# Nanobody mutations against a Flavobacteriaceae carrier domain-containing protein

Target, a carrier domain-containing protein from Flavobacteriaceae: MFSFFENKKEKESSSSNEKSSLDIVKELVLRINEDIDTDKIKPEELLENLGLDSIKFMDILLSLEDILGMELEYFIEEIELSEIVRVEDLVNTIDKLKS

Starting nanobody: QVQLQESGGGLVQAGGSLRLSCAASGSTSRIVVMGWYRQAPGKQRELVAHSDILGRTDYADSVKGRFTISRDNAKNTVYLQMNSLKPEDTAVYYCNARVYLGRGSSVDYWGQGTQVTVSS

A model of the two together, with the target as the first chain:
Amino acid sequence: MFSFFENKKEKESSSSNEKSSLDIVKELVLRINEDIDTDKIKPEELLENLGLDSIKFMDILLSLEDILGMELEYFIEEIELSEIVRVEDLVNTIDKLKS
Amino acid sequence: QVQLQESGGGLVQAGGSLRLSCAASGSTSRIVVMGWYRQAPGKQRELVAHSDILGRTDYADSVKGRFTISRDNAKNTVYLQMNSLKPEDTAVYYCNARVYLGRGSSVDYWGQGTQVTVSS
Repeated sequence: MFSFFENKKEKESSSSNEKSSLDIVKELVLRINEDIDTDKIKPEELLENLGLDSIKFMDILLSLEDILGMELEYFIEEIELSEIVRVEDLVNTIDKLKS
Repeated sequence: QVQLQESGGGLVQAGGSLRLSCAASGSTSRIVVMGWYRQAPGKQRELVAHSDILGRTDYADSVKGRFTISRDNAKNTVYLQMNSLKPEDTAVYYCNARVYLGRGSSVDYWGQGTQVTVSS
């Protein structure tokens, strides 16, 4: 089901079993909007075109708690929410928080 | 638990302007919407404007073009700039914050309200 390898920008040290931040975003979007075509979940795609409202977006942020190992109240202050418009913005945010 | 503190209400002449502010405190990390409702005597509380964490805004038709909502997410504060005020804008204005509880559920918190009176 998951294709976790991504060639985006900053190739990491990579255990082949680690999920990329793009793969994480794809999984979260599909859980929230299961009818979406996975080919539409591209870095350049607008989040609004993926059917994300504010409740669904908060679900994504809360789902990141386990992935990041920290509570939302600690990482929410590091997020520029007004700048998260596209899939890649969310991916970059997750990459930043993982570092 | 969220607490909301409104300010900026008062008496103003028709055609004038006011700016309302509402600061949220407490457990604010899950606030997904902040906005303003109003209630005139003998009427139902109605939405005036709201802004969500994605920056999307919505306005009642009666205030479009005259009122502007803005939000400072870092301060969990929402503002309502009210221009070209009319006597029918007279009401108690309530700040609202919608807090996500998980599993698609949310709860609304309300301020105590601030009176706006527009004299003709």

The site is largely helical, with hydrophobic target residues such as Phe57, Met58 and Leu62 lying among acidic ones such as Asp53, Asp59 and Glu73. The nanobody starts with all three CDR loops against it. Every structure and binding change described here is computed, not measured.

Numbering runs sequentially along each chain rather than by an antibody scheme. All mutations are in the binder, and each variant is built on the current lead and compared with it.

## Arg30Leu and Leu54Ile

The binder's Arg30, in CDR1, rests against target Leu62, while its Leu54, in CDR2, meets target Asp53 and Phe57. If Arg30Leu with Leu54Ile is tested, it should come out about level with the starting design, which remains the lead.

The nanobody docks differently, with Leu30 on target Leu72 and Glu73, and Ile54 on target Phe57, Met58, Ile76 and Glu80. It seems to trade one packing arrangement for a comparable one.

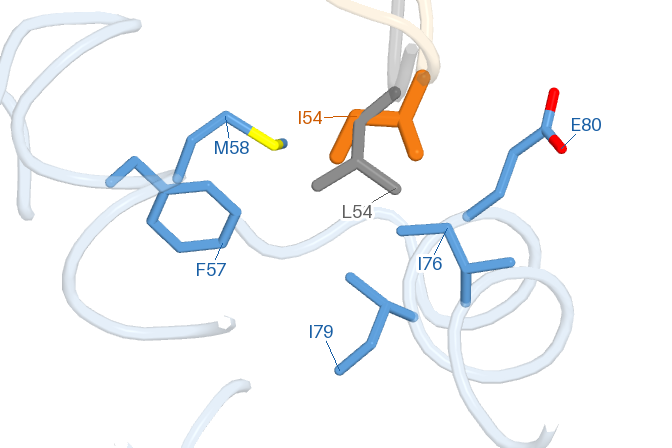
Leu54Ile near target Phe57, Met58, Ile76 and Glu80, with the old binder laid onto the new pose, the old side chain gray, the new one orange and target residues blue. Only one of the repeated predictions is pictured each time, with dashes for its possible hydrogen bonds; a bond that most other predictions lack is treated as absent in the text.

## Arg56Asn and Tyr100Lys

Arg56 in CDR2 hydrogen-bonds to the backbone of target Leu52. Tyr100 in CDR3 lies against target Ile55, Met58, Asp59 and Leu62 and hydrogen-bonds to Asp59. Modeling Arg56Asn with Tyr100Lys suggests much poorer binding.

No reliable pose emerges. Lysine could complement an aspartate but cannot supply a ring's broad packing surface, a plausible cost, though the shorter Asn56 may also contribute.

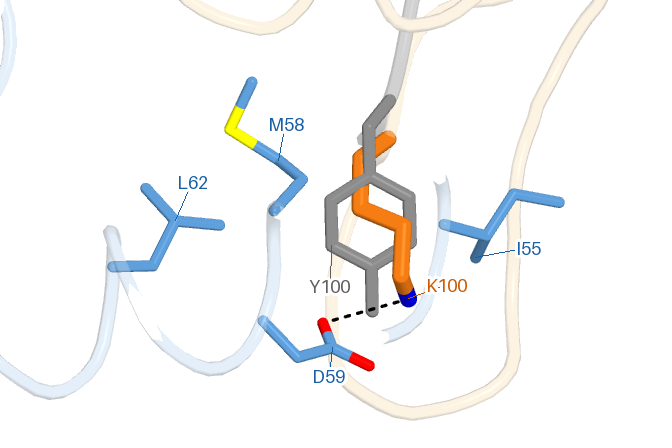
Tyr100Lys with target Ile55, Met58, Asp59 and Leu62.

## Arg30Ile and Leu54Lys

These mutations replace the arginine touching target Leu62 and the leucine touching target Asp53 and Phe57. The model says the pair greatly weakens the interface.

The nanobody has no dependable placement. A charged lysine may sit poorly beside target Phe57, but its effect cannot be separated from that of Ile30.

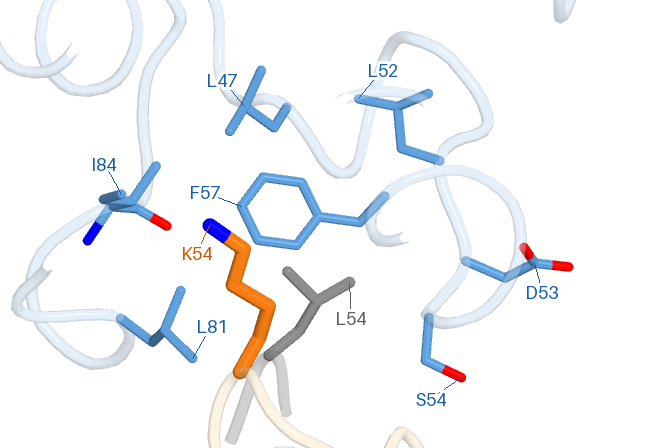
Leu54Lys near target Leu52, Asp53, Phe57 and Leu81, with the variant laid onto the earlier design's pose.

## Arg56Lys and Ser105Asn

Arg56Lys alters the side chain bonded to the backbone of target Leu52, and Ser105Asn alters a CDR3 residue with no stable target contact. When the pair is modeled, the complex is stabilized, and this variant becomes the current lead.

Neither new residue holds a steady contact, so the contacts do not explain the gain. The Arg56 hydrogen bond is apparently dispensable.

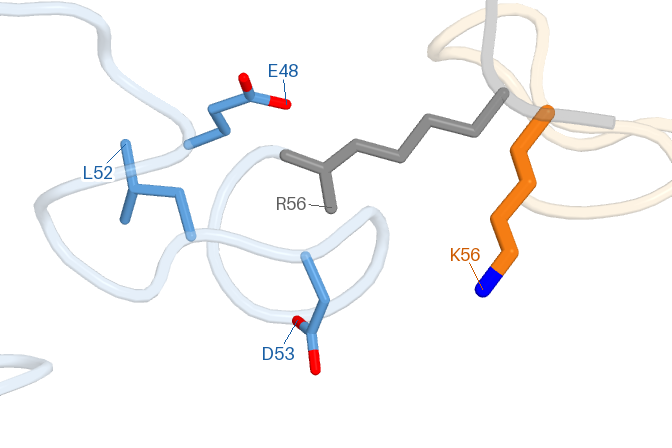
Arg56Lys with target Glu48, Leu52 and Asp53.

## Val32Pro and Leu54Ile

In the current lead, Val32 in CDR1 touches target Met58, and Leu54 touches target Asp53, Ser54 and Phe57. Val32Pro with Leu54Ile is predicted to reduce affinity sharply.

The pose is unresolved. Ile54 was tolerated earlier, albeit in another pose, so suspicion falls on proline, which removes a backbone NH and may distort CDR1.

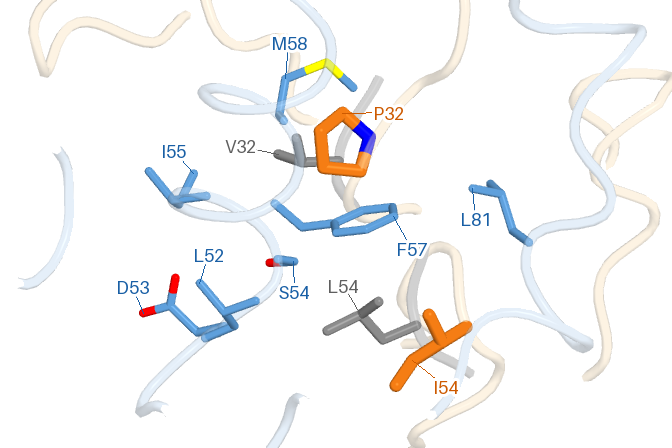
Leu54Ile and Val32Pro near target Asp53, Ser54, Phe57 and Met58, with the variant laid onto the earlier design's pose.

## Val32Gln and Leu54Tyr

Here glutamine replaces the valine on target Met58, and tyrosine replaces the leucine beside target Asp53, Ser54 and Phe57. In the prediction, this variant falls far short of the current lead.

No convincing complex forms. A longer, polar side chain may be ill suited to packing against methionine, although this variant alone cannot show which mutation is responsible.

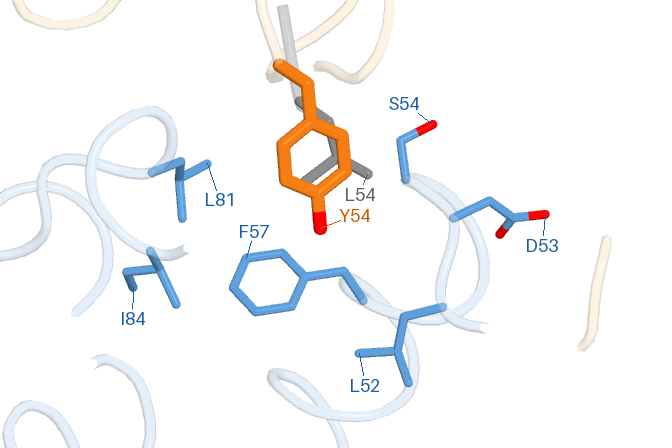
Leu54Tyr with target Leu52, Asp53, Ser54 and Phe57.

## Arg30Phe and Leu54Tyr

Arg30, on target Leu62, and Leu54, on target Asp53, Ser54 and Phe57, both become aromatic. If tested, this variant is expected to come out far ahead, and it takes over as the current lead.

The pose shifts. Phe30 nestles against target Met58, Leu72, Glu73 and Ile76. Tyr54 reaches target Leu47, Glu48, Phe57 and Val85 and hydrogen-bonds to the Leu52 backbone. The binder's Ser29 gains a hydrogen bond to target Glu77, and its Ile53 gains a backbone bond to target Ser54 and packing on Met58. Three contacts go: binder Ser29 with target Leu72, binder Asp52 with target Ser54, and binder Tyr100 with target Leu62.

The rings probably cover two hydrophobic patches more fully, though neither can take sole credit. Since Tyr54 is compatible with this complex, Gln32 looks the likelier problem in the preceding variant.

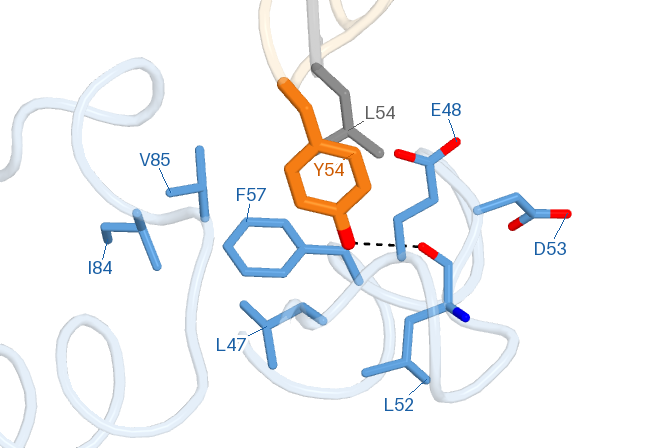
Leu54Tyr with target Leu47, Glu48, Leu52, Phe57 and Val85.

## Ser29Arg and Arg103Pro

Ser29 in CDR1 hydrogen-bonds to target Glu77, and the backbone of Arg103 in CDR3 bonds to target Asp59. The calculation for Ser29Arg with Arg103Pro points to much poorer binding.

Arg29 forms salt bridges with target Glu73 and Glu77 and bonds to the Glu73 backbone. Pro103 touches target Leu62 but has no NH to offer Asp59, and binder Ile53 loses its Ser54 bond and Met58 packing. These losses seem to outweigh the new charge pairs.

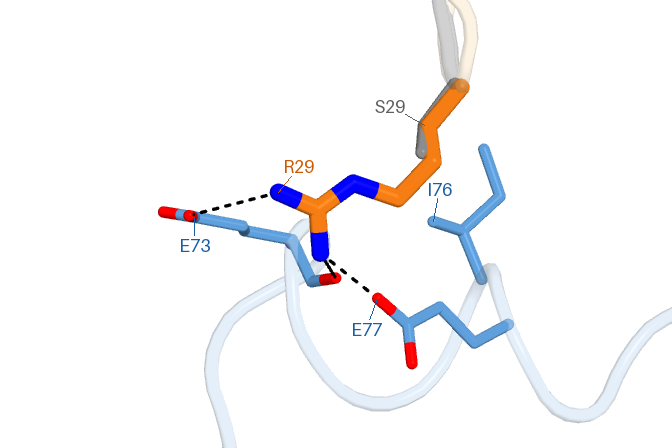
Ser29Arg with target Glu73, Ile76 and Glu77.

## Ser29Arg and Val32Ile

Ser29Arg again replaces the partner of target Glu77, while Val32Ile enlarges the side chain on target Ser54 and Met58. The model leaves the interface about as strong as before, so the lead is unchanged.

Arg29 pairs with target Glu77 and bonds to the backbones of Ile76 and Ile79. Ile32 adds target Ile55 to the valine's contacts, while binder Phe30 loses touch with target Glu73. The gains and the loss may offset each other.

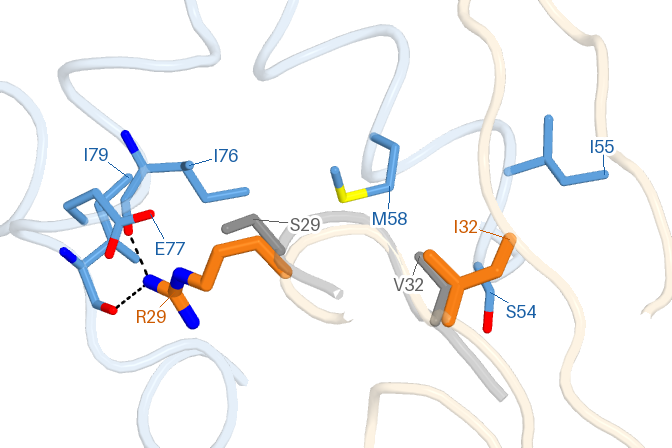
Val32Ile and Ser29Arg with target Ser54, Ile55, Met58, Ile76, Glu77 and Ile79.

## Ser29Arg and Leu101Arg

The serine bonded to target Glu77 now changes along with Leu101, a CDR3 residue with no lasting target contact. The modeled complex is essentially unaffected, and neither mutation is kept.

Arg29 again makes a salt bridge to target Glu77, also touching Ile76 and bonding to the Glu73 backbone. Arg101 finds no steady partner, and binder Tyr100 loses its bond to the target's Asp59 backbone. An exposed salt bridge may barely repay the cost of shedding water. These two neutral Arg29 variants also point to Pro103 as the earlier liability.

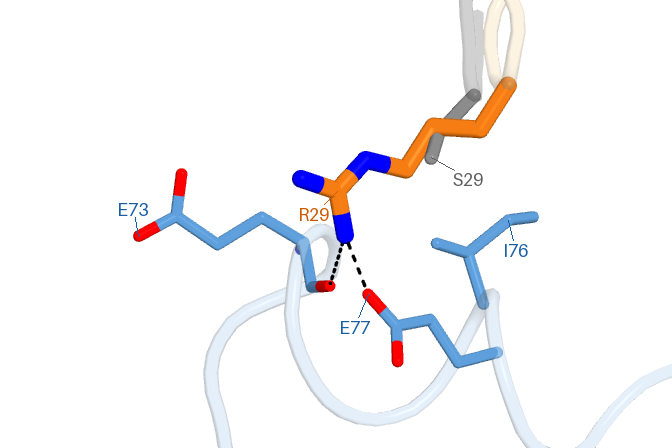
Ser29Arg with target Glu73, Ile76 and Glu77.

## Tyr54Leu and Tyr100Trp

Tyr54 spans target Leu47, Glu48, Phe57 and Val85 and bonds to the Leu52 backbone. Tyr100 covers target Ile55, Met58 and Asp59, bonding to both the side chain and backbone of Asp59. Tyr54Leu with Tyr100Trp is predicted to lower affinity greatly.

The pose moves, and Leu54 retains only target Phe57. Trp100 adds target Leu62 and Leu72 but bonds only to the side chain of Asp59. Binder Ser29, Phe30 and Ile53 lose their respective links to target Glu77, Ile76 and Ser54. The larger CDR3 ring apparently cannot offset these losses and may contribute to them.

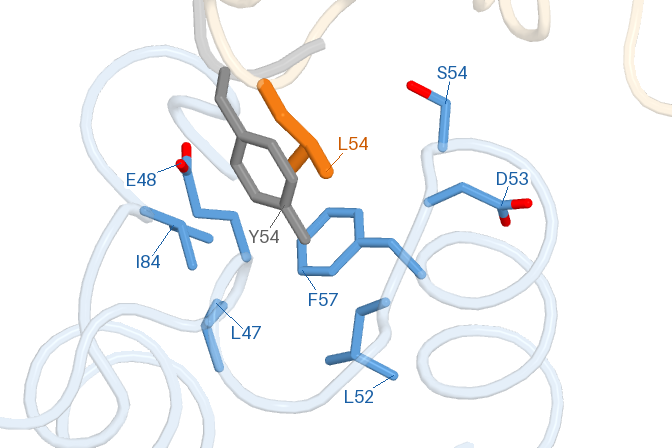
Tyr54Leu with target Leu47, Glu48, Leu52 and Phe57.

## Val32Ile and Gly102Pro

Val32 sits on target Ser54 and Met58, while Gly102 in CDR3 only grazes target Asp59 and Leu62. Val32Ile with Gly102Pro is computed to underperform the current lead by a wide margin.

The docking is uncertain. Ile32 was accommodated before, so proline is the likelier cause, perhaps denying CDR3 a backbone shape that glycine allows.

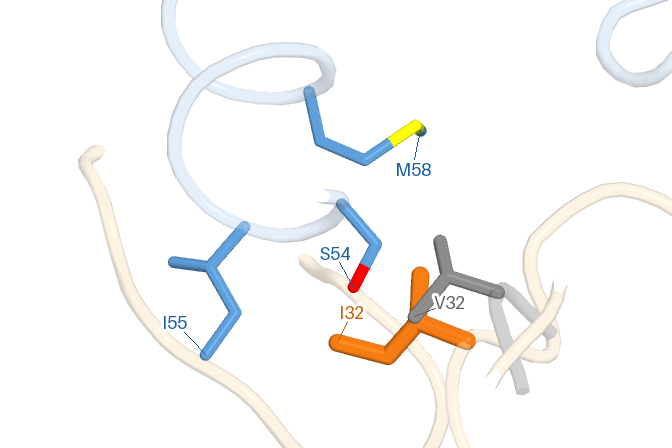
Val32Ile with target Ser54, Ile55 and Met58.

## Ser29His and Tyr100Leu

These mutations replace the serine bonded to target Glu77 and the tyrosine that covers target Ile55 and Met58 and bonds to Asp59. If tested, the pair should finish far behind the current lead.

No trustworthy pose is found. Leucine is hydrophobic but cannot hydrogen-bond to target Asp59 through its side chain. That is a plausible cause, though His29 may share the blame.

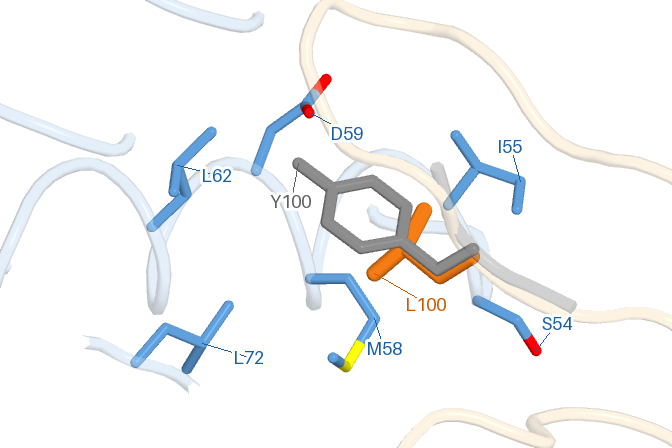
Tyr100Leu near target Ile55, Met58, Asp59 and Leu62, with the variant laid onto the earlier design's pose.

## Tyr100Phe and Asn105Gln

Tyr100Phe removes the hydroxyl from the residue bonded to target Asp59, and Asn105Gln lengthens a side chain that brushes target Ile55. Modeling the pair suggests much weaker binding.

Phe100 still lies against target Ile55, Met58 and Asp59, but both hydrogen bonds are gone. Gln105 brushes Ile55 as before. With packing preserved, this is the clearest hint that the tyrosine's polar contacts matter.

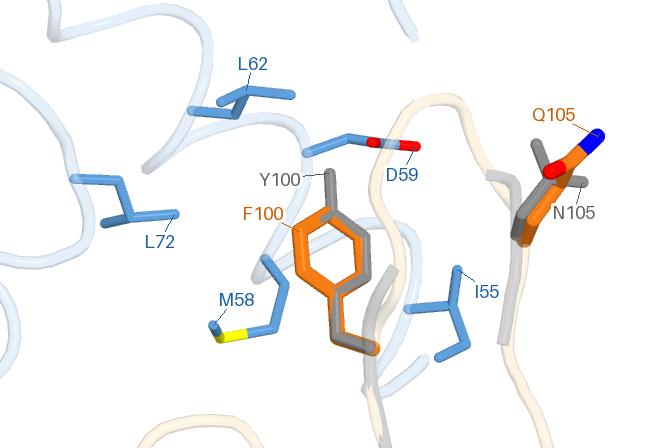
Tyr100Phe and Asn105Gln with target Ile55, Met58, Asp59 and Leu62.

## Val32Trp and Tyr54Met

Tryptophan replaces the valine on target Ser54 and Met58, and methionine replaces the tyrosine that reaches from target Phe57 to Leu47 and Val85. The model indicates a severely weakened interface.

The variant has no well-defined pose. Trp32 may be too bulky, and Met54 lacks the ring and hydroxyl of tyrosine, so either could be responsible.

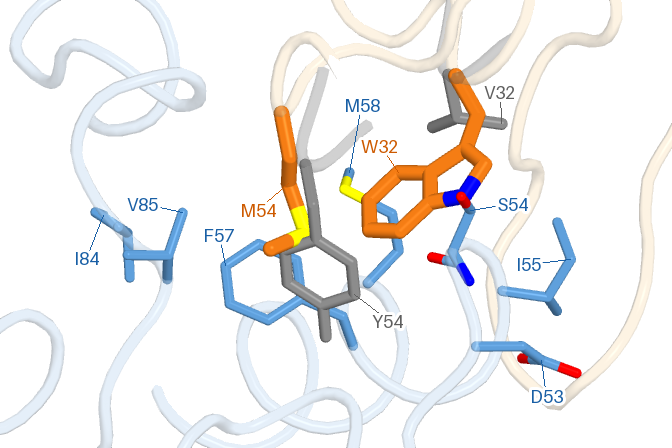
Tyr54Met and Val32Trp near target Ser54, Phe57, Met58 and Val85, with the variant laid onto the earlier design's pose.

## Val32Ile and Met34Arg

Val32 contacts target Ser54 and Met58, while Met34, also in CDR1, has no consistent target contact. When Val32Ile and Met34Arg are modeled together, the complex is stabilized, and the variant becomes the current lead.

Ile32 keeps both contacts and adds target Ile55, while Arg34 has no steady partner. The extra packing may help, but Ile32 brought no net gain alongside Arg29, so an indirect effect of Arg34 is also possible.

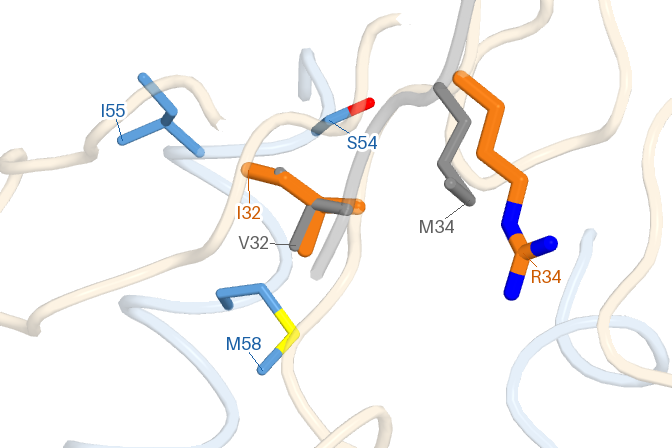
Val32Ile and Met34Arg with target Ser54, Ile55 and Met58.

## The resulting design

Best design overall: QVQLQESGGGLVQAGGSLRLSCAASGSTSFIIVRGWYRQAPGKQRELVAHSDIYGKTDYADSVKGRFTISRDNAKNTVYLQMNSLKPEDTAVYYCNARVYLGRGNSVDYWGQGTQVTVSS

It carries Arg30Phe, Val32Ile, Met34Arg, Leu54Tyr, Arg56Lys and Ser105Asn. It is predicted to bind far better than the starting nanobody, and its interface is modeled with confidence.

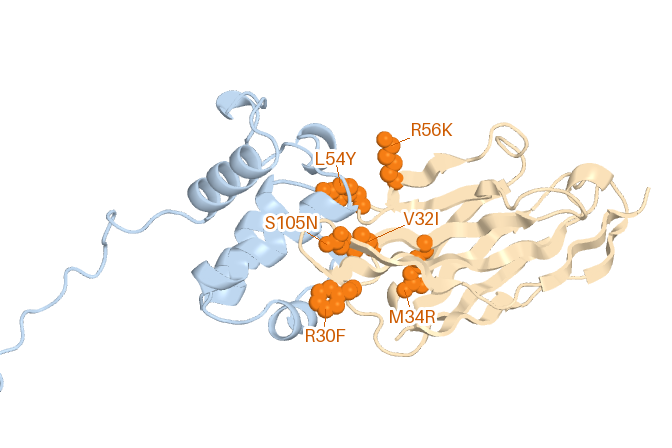
The final complex, with the target pale blue, the binder pale orange and side chains that differ from the start shown as orange spheres.

## What this target wants from a binder

The predictions favor aromatic side chains at binder positions 30, 54 and 100. Phe30 covers the patch around target Met58, Leu72 and Ile76. Tyr54 packs against target Leu47, Phe57 and Val85 while bonding to the Leu52 backbone. Tyr100 combines packing on target Met58 with hydrogen bonds to Asp59, and every variant replacing it fares far worse, though each carries a second mutation.

Between the rings, the models favor branched aliphatic residues: valine or isoleucine at binder position 32, and Ile53 against target Ser54, Phe57 and Met58. The backbones of binder Arg103 and Gly104 also bond to target Asp59, and the binder's framework Asn73 bonds to target Ser82. Serine suffices at binder position 29, where arginine's salt bridges bring no predicted net gain. The binder's Asp52 lies near the like-charged target Glu48, a possible repulsion that no variant addresses.

The predictions argue against proline at binder positions 32, 102 and 103, glutamine or tryptophan at 32, and giving up either interface tyrosine. Because all the mutations come in pairs, these preferences remain inferences. Despite the site's acidity, the modeled interface favors close hydrophobic packing and well-placed hydrogen bonds over added salt bridges.